Substitutions in a nanobody against a DUF7344 protein

The target was a DUF7344 domain-containing protein from Halobacteriales, possibly one domain of a longer chain. The site was a largely helical surface rich in acidic side chains, together with an adjoining loop. All structures and effects on binding described here were computed, not measured.

Target: MSQDQNRGSVSPPNVSEKDVLPIDSESESLDAILRALSDHRRRCICHYLAQSDEAMTVDELAELLAASMTAKTRAVLTSAEIEKTRAELLQMHLPKLTEVGIVAHDADEGVVRLADSPGVEECLRAATSVDLQ

Starting nanobody (VHH): QVQLQESGGGLVQPGGSLRLSCAASGRTISTDDVSWFRQAPGKEREFVAVAETRGLPPFYADSVQGRFTVSRDDAKNTVYLQMNSLKPEDTAVYYCAIYLGYSSGEKFGYWGQGTQVTVSS

Modelled complex:
């Protein structure tokens, strides 16, 4: 009868690992990933890359992103619209995504792919779930 | 040799329907954007619709939105244009083409020979 006192007791009041999120290099990486994904354009980029089993060329990615930003199809976009988006990809978006390890950009081949990282995959899955609602 | 061949055109009354086919040989088009264009006499060729890839929905010119539907049959290597509620202004030669990319010398290629659609009372 007396031995059931453990039913109402918390784990000792000392803080367990489950009660406190660690502060380490993993938590700093998550901060960087979430900052990079706070831009809708970069989330679109990651979404397109996630739908492909193969690396995607910068040219095709620029076409898809330009189509998304203008609510058009690639079939009717002008070269100027696509070139503007391609410049933004190369100078702004891909460097930021590469720096935080979300994508890998092979500049010699002109191709991009998502990084093979469970942390990145989980963040993208969550973001995509919210964006597609 | 890659070839696209359109078929299914004809004479139809206003309000009628036709289904055009764009059959490909020499290339698997399941991963290609395949676009429909039309050209009426004395007018420039204009975009009509596109069967997209990568899970993207089809896209339509404003003038045909809600009346035309594109679809694919990858087993037959064919793209279709279902045209409903046809109007006299839909009268044209209809062509299909494959999107080659914006940096290509030609943005579209492998143009078919076209199929005539005539909407007349």
């Amino acid at each position: 009868m007396s031995q059931d006192q453990n039913r109402g007791s918390v784990s000792p009041p000392n803080v367990s690992e489950k009660d406190v999120l660690p502060i380490d290099s993993e938590s700093e990486s998550l901060d960087a990933i979430l900052r990079a994904l706070s831009d809708h354009r970069r989330r679109c980029i990651c979404h397109y890359l996630a739908q492909s089993d193969e690396a995607m060329t910068v040219d095709e990615l620029a076409e898809l992103l330009a189509a998304s930003m203008t609510a058009k199809t690639r079939a009717v976009l002008t070269s100027a619209e696509i070139e503007k988006t391609r410049a933004e990809l190369l100078q702004m978006h891909l460097p930021k995504l590469t720096e935080v390890g979300i994508v890998a950009h092979d500049a010699d081949e002109g191709v991009v792919r998502l990084a093979d990282s469970p942390g990145v995959e989980e963040c993208l899955r969550a973001a995509t779930s919210v964006d597609l609602q | 040799q890659v070839q696209l061949q359109e078929s299914g055109g004809g004479l139809v009354q206003p309000g009628g329907s036709l289904r055009l086919s764009c059959a490909a040989s020499g290339r698997t088009i399941s991963t290609d954007d395949v676009s429909w264009f039309r050209q009426a006499p004395g007018k420039e060729r204009e975009f009509v619709a596109v069967a997209e890839t990568r899970g993207l929905p089809p896209f339509y010119a404003d003038s045909v939105q809600g009346r035309f539907t594109v679809s694919r049959d990858d087993a037959k290597n064919t793209v279709y244009l279902q045209m409903n509620s046809l109007k006299p202004e839909d009268t044209a030669v209809y062509y299909c083409a494959i999107y080659l990319g914006y940096s290509s010398g030609e943005k579209f290629g492998y143009w078919g020979q076209g199929t005539q659609v005539t909407v007349s009372s």

Residues are numbered sequentially along each chain, not by an antibody scheme. At the start, the nanobody's CDR3 lay across target D59, E63 and E83, while CDR2 and framework F47 covered the stretch from target K72 to V76. Each design was made from, and compared with, the best sequence so far, called the template. All substitutions are in the binder.

1. It seemed from the prediction that the D33Y+Y102G+F108K variant bound far less strongly than the template. In CDR1, D33 had formed a salt bridge with target R74. In CDR3, Y102 had lain against target D59, E63, I82 and E83, and F108 against A75. The variant could not be placed reliably, perhaps because it gave up a charge pair and much aromatic surface at once.

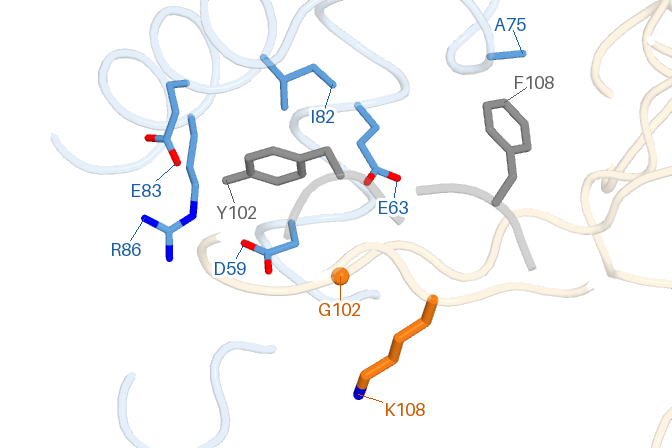
Y102G and F108K overlaid on the template's pose near target E63, A75 and E83, with old side chains gray, new ones orange and target residues blue. Throughout, dashed lines are the polar contacts of just the one model drawn; a bond that most other predictions lack is treated as absent in the text.

2. Consider S35M+T53W+Y102K. Relative to the template, predicted affinity was sharply lowered. Binder S35 and T53 had only grazed target A75 and R74, and their replacements may have been too bulky. Lysine might seem suited to the acidic surroundings of position 102, but no dependable pose emerged to show such a pairing.

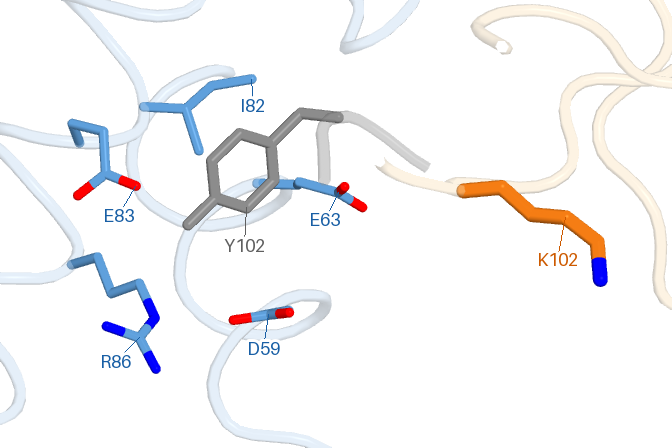
Y102K overlaid on the template's pose, near target D59, E63 and E83.

3. For D33E+L56G+K107R, the model expected binding to fall steeply. Binder D33 had paired with target R74, L56 had brushed L64, and K107 had hydrogen-bonded to the backbone of A75 and L77. The new arrangement was uncertain. Both charges were preserved, so altered reach, or the flexibility of glycine in CDR2, may have mattered.

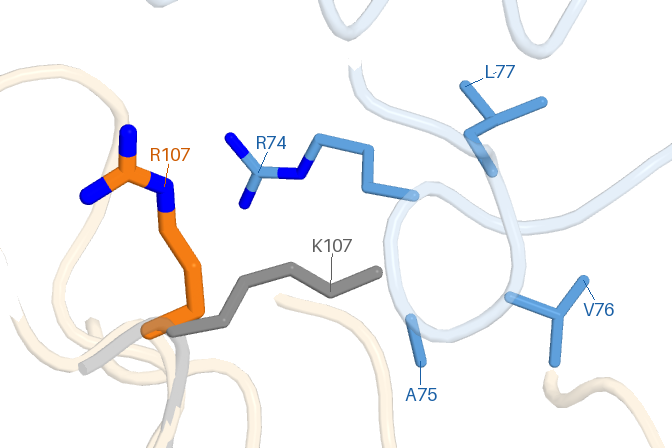
K107R overlaid on the template's pose, beside target A75, V76 and L77.

4. Under T53V+L56F+G101V, predicted binding was much worse. The original residues had only skimmed target R74, L64 and E63, respectively, which does little to explain the loss, and no reliable complex was found. Glycine can adopt backbone shapes that valine resists, so strain in CDR3 was one possibility.

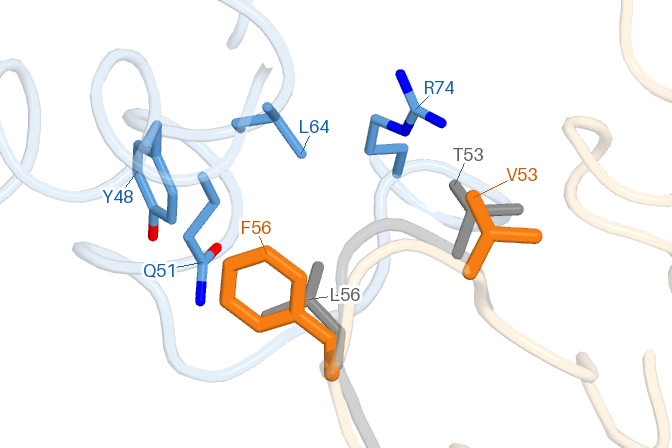
L56F and T53V overlaid on the template's pose, near target Y48, L64 and R74.

5. The G101Q+S103T+F108N variant appeared, in the model, to bind far more weakly. Binder G101 had sat at the edge of target E63, S103 had hydrogen-bonded to D59, and F108 had covered A75. Threonine kept a hydroxyl, but asparagine was a small, polar stand-in for a ring. Without a trustworthy pose, the effects could not be separated.

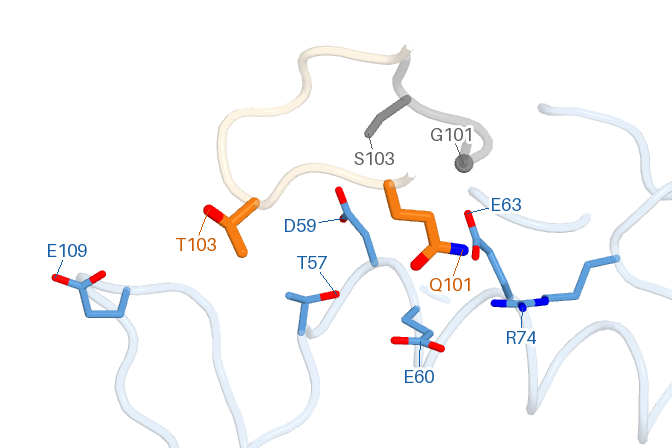
G101Q and S103T overlaid on the template's pose, near target D59, E60 and E63.

6. With Y99D+Y102T+K107S, computed affinity was greatly lowered. Binder Y99 had hydrogen-bonded to target E63 and rested against R74 and A75, so aspartate risked repelling a former partner. The other substitutions shortened side chains that had reached target E83 and the backbone of L77. The model settled on no clear binding mode.

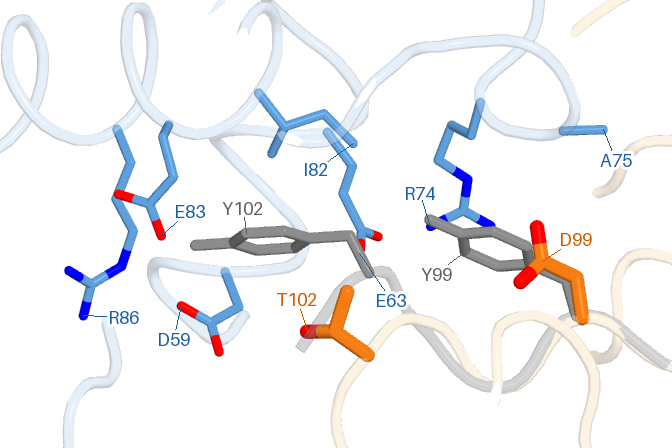
Y102T and Y99D overlaid on the template's pose, near target E63, R74 and E83.

7. For V50L+Y102A+S103D, binding was expected to drop a long way. Leucine added bulk where binder V50 met target T73, and alanine removed the ring at 102. Aspartate replaced a serine that had hydrogen-bonded to target D59, plausibly setting like charges together, although the pose was too uncertain to confirm this.

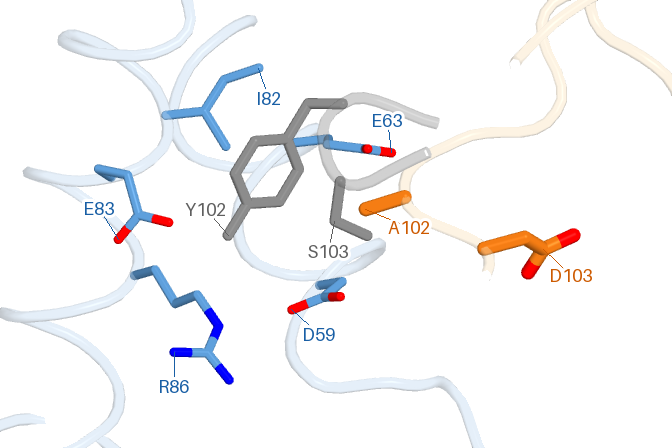
Y102A and S103D overlaid on the template's pose, near target D59, E63 and E83.

8. Under L56V+Y99L+Y102F, modelled binding was worse. Valine trimmed a side chain at the fringe of target L64. The other substitutions stayed hydrophobic but removed the tyrosine hydroxyls, which can donate hydrogen bonds to carboxylates such as target E63 and E83. That may have contributed, but the new contacts could not be established.

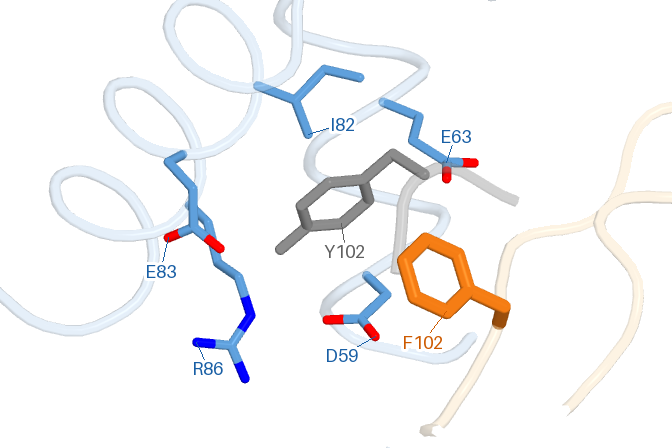
Y102F overlaid on the template's pose, near target E63, I82 and E83.

9. It seemed that S35G+F59P+Y102F bound much less strongly in the model. Binder S35 had made only glancing contact with target A75, whereas F59 had lain over K72 and T73. Proline removed that ring and constrained the backbone. With no reliable placement, the loss could not be pinned on the missing hydroxyl at 102.

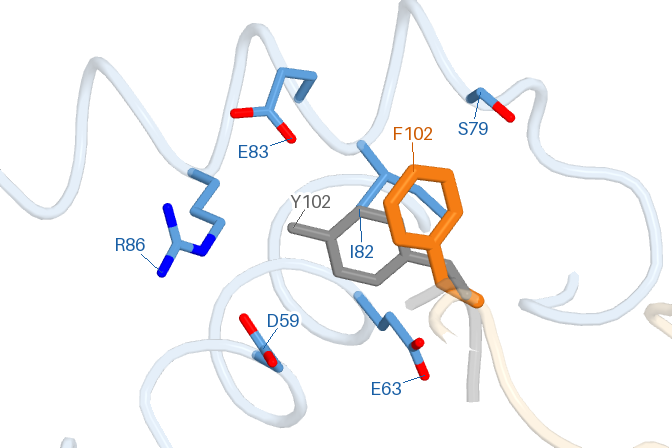
Y102F with target D59, E63, S79, I82, E83 and R86.

10. Consider V50S+E52N+Y102I. Predicted affinity was raised, and this design became the template. Binder S50 kept valine's contact with target T73 and added a hydrogen bond. N52 preserved glutamate's hydrogen bond to T73 while removing a negative charge, which may have suited this acidic target. I102 gave up target D59 and E83 but still touched E63 and I82 and kept the backbone hydrogen bond to E63, so tyrosine was not indispensable there. Binder L56 also gained contact with target A67, and F59 with V76.

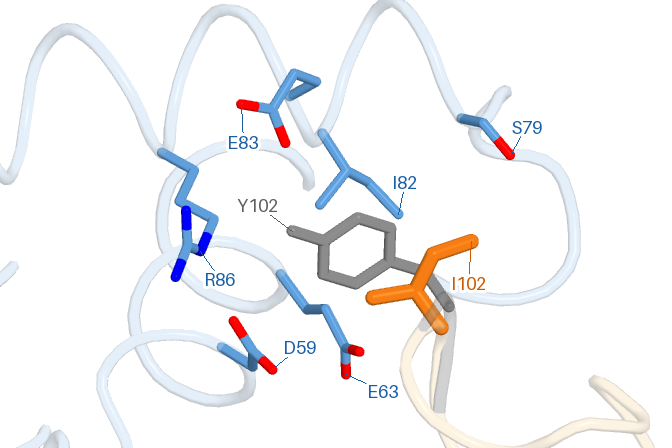
Y102I with target D59, E63, S79, I82, E83 and R86.

11. For S50V+G55Y+I102Y, the model expected binding to rise, and this design became the template. Position 50 lost its hydrogen bond but stayed against target T73. Restored Y102 hydrogen-bonded to target D59 and E83. Where G55 had merely brushed target Q51, tyrosine nestled among Y48, Q51, M56 and L64, a largely nonpolar patch suited to a ring. Binder L56 gained contact with target L64 and R74, while the N52 hydrogen bond to T73 and a salt bridge from binder R54 to target E60 were lost. The new ring plausibly helped, but it was not tested alone.

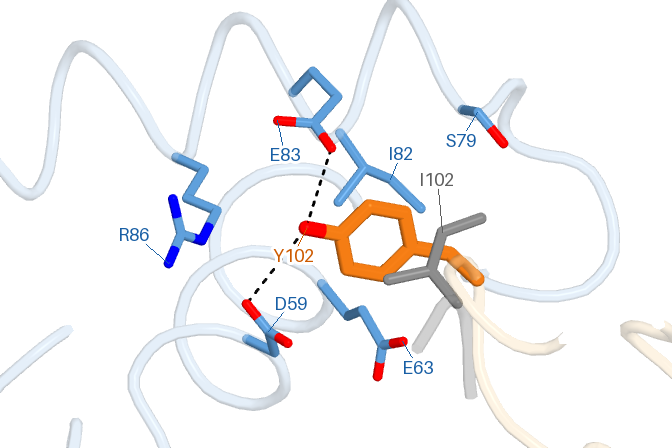
I102Y with target D59, E63, S79, I82, E83 and R86.

12. Under Y55P+F59V+F108W, predicted binding was far worse. Binder Y55 had filled the patch around target Y48 and L64, and F59 had spanned K72, T73 and V76. Both rings gave way to smaller side chains, while a larger one replaced F108 beside target A75. No convincing pose resulted, possibly because the shapes no longer matched.

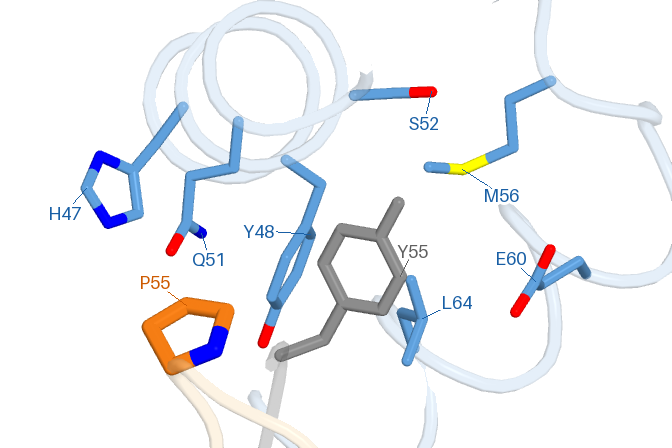
Y55P overlaid on the template's pose, near target Y48, Q51, M56 and L64.

13. The Y55F+F59M+K107R variant seemed, by prediction, to bind far less strongly. Each substitution was fairly conservative. Position 55 kept a ring for the patch at target Y48, 59 stayed hydrophobic for T73 and V76, and 107 kept a positive group that might reach the L77 backbone. Yet the complex could not be modelled reliably, and the old contacts did not reveal why.

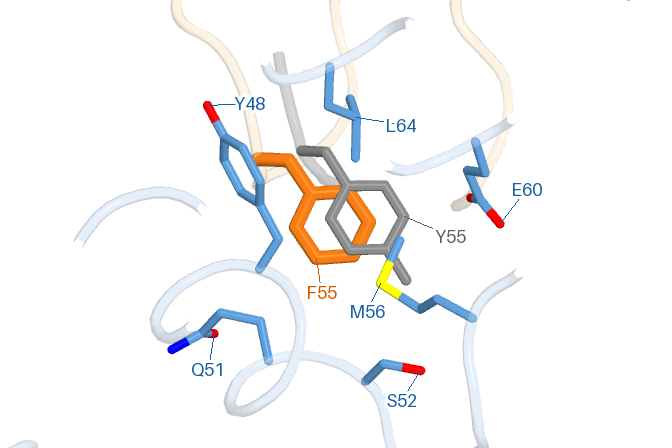
Y55F with target Y48, Q51, M56 and L64.

14. With S35G+V50Y+R54Y, computed affinity was markedly lowered, and the pose shifted. Binder R54 had been peripheral, but Y54 took up the patch of target Y48, Q51, M56 and L64. Binder Y55 left Y48 and gained H47 and L132. Y50 reached target A75 as well as T73, G35 made no steady contact, and framework F47 lost A75 and V76. The added rings apparently displaced existing contacts more than they supplemented them.

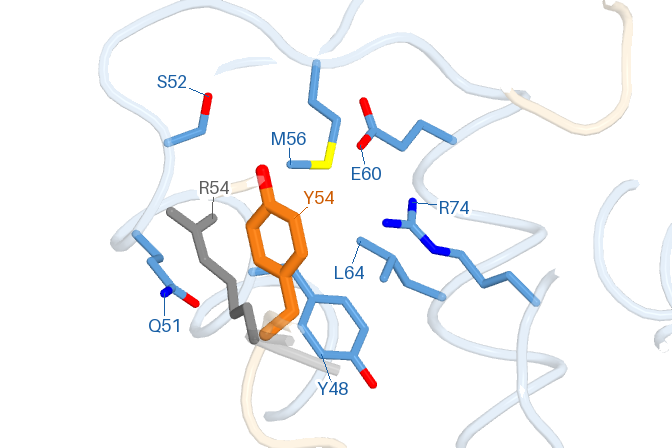
R54Y near target Y48, Q51, M56 and L64, with the old binder overlaid on the new pose.

15. For R54S+Y55R+S103G, the model expected a large fall in binding. In this template, binder R54 only skirted target Q51, S52 and D53, and S103 only grazed D59. Arginine at 55 would have brought a charge to the largely nonpolar patch by target M56 and L64. That mismatch was a plausible cause, though no pose was firm enough to check it.

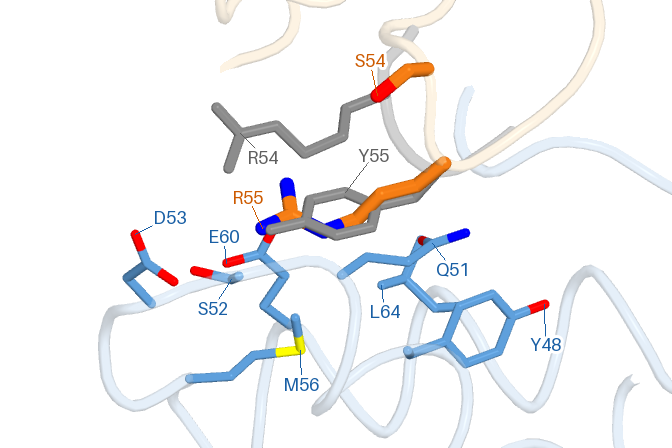
Y55R and R54S overlaid on the template's pose, near target Y48, Q51, D53 and M56.

16. Under D33Y+Y99R+G101V, expected binding was much worse. Tyrosine could not replace the salt bridge from binder D33 to target R74. Arginine at 99 might have paired with target E63 but could also have repelled R74, and valine may have crowded position 101 next to E63. The variant's placement remained unresolved.

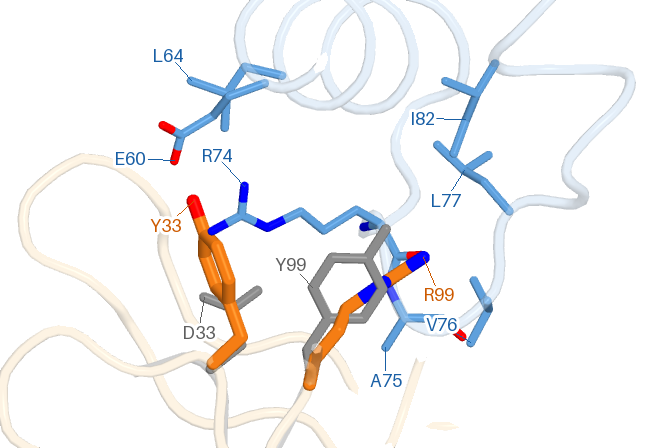
Y99R and D33Y overlaid on the template's pose, near target R74, A75 and V76.

Design 11 was the best overall. Because positions 50 and 102 had reverted, it differed from the start only by E52N+G55Y. It was predicted to bind far more strongly than the starting nanobody, with moderate confidence in the modelled interface.

Final nanobody: QVQLQESGGGLVQPGGSLRLSCAASGRTISTDDVSWFRQAPGKEREFVAVANTRYLPPFYADSVQGRFTVSRDDAKNTVYLQMNSLKPEDTAVYYCAIYLGYSSGEKFGYWGQGTQVTVSS

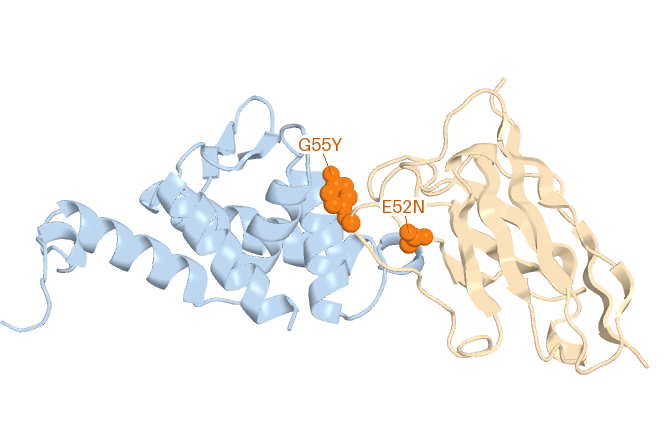
The final complex, with the target pale blue, the binder pale orange and side chains that differ from the start as orange spheres.

For this target, the predictions favored tyrosine at binder position 55, against target Y48, Q51, M56 and L64, supported by L56 and with neutral asparagine at 52. Around target T73 to V76, they favored aromatic F47, F59 and F108 and a small residue, valine or serine, at 50. Binder D33 supplied a negative charge for target R74, and K107 a hydrogen bond to the L77 backbone. The acidic face was met by Y99 and Y102, which combined broad rings with hydrogen bonds to target D59, E63 and E83, although isoleucine was also accommodated at 102.

The predictions disfavored designs that put acidic residues at 99 or 103, enlarged 50 or 101, or removed the ring at 55 or 59. Since every design combined several substitutions, these preferences remain inferences about individual positions.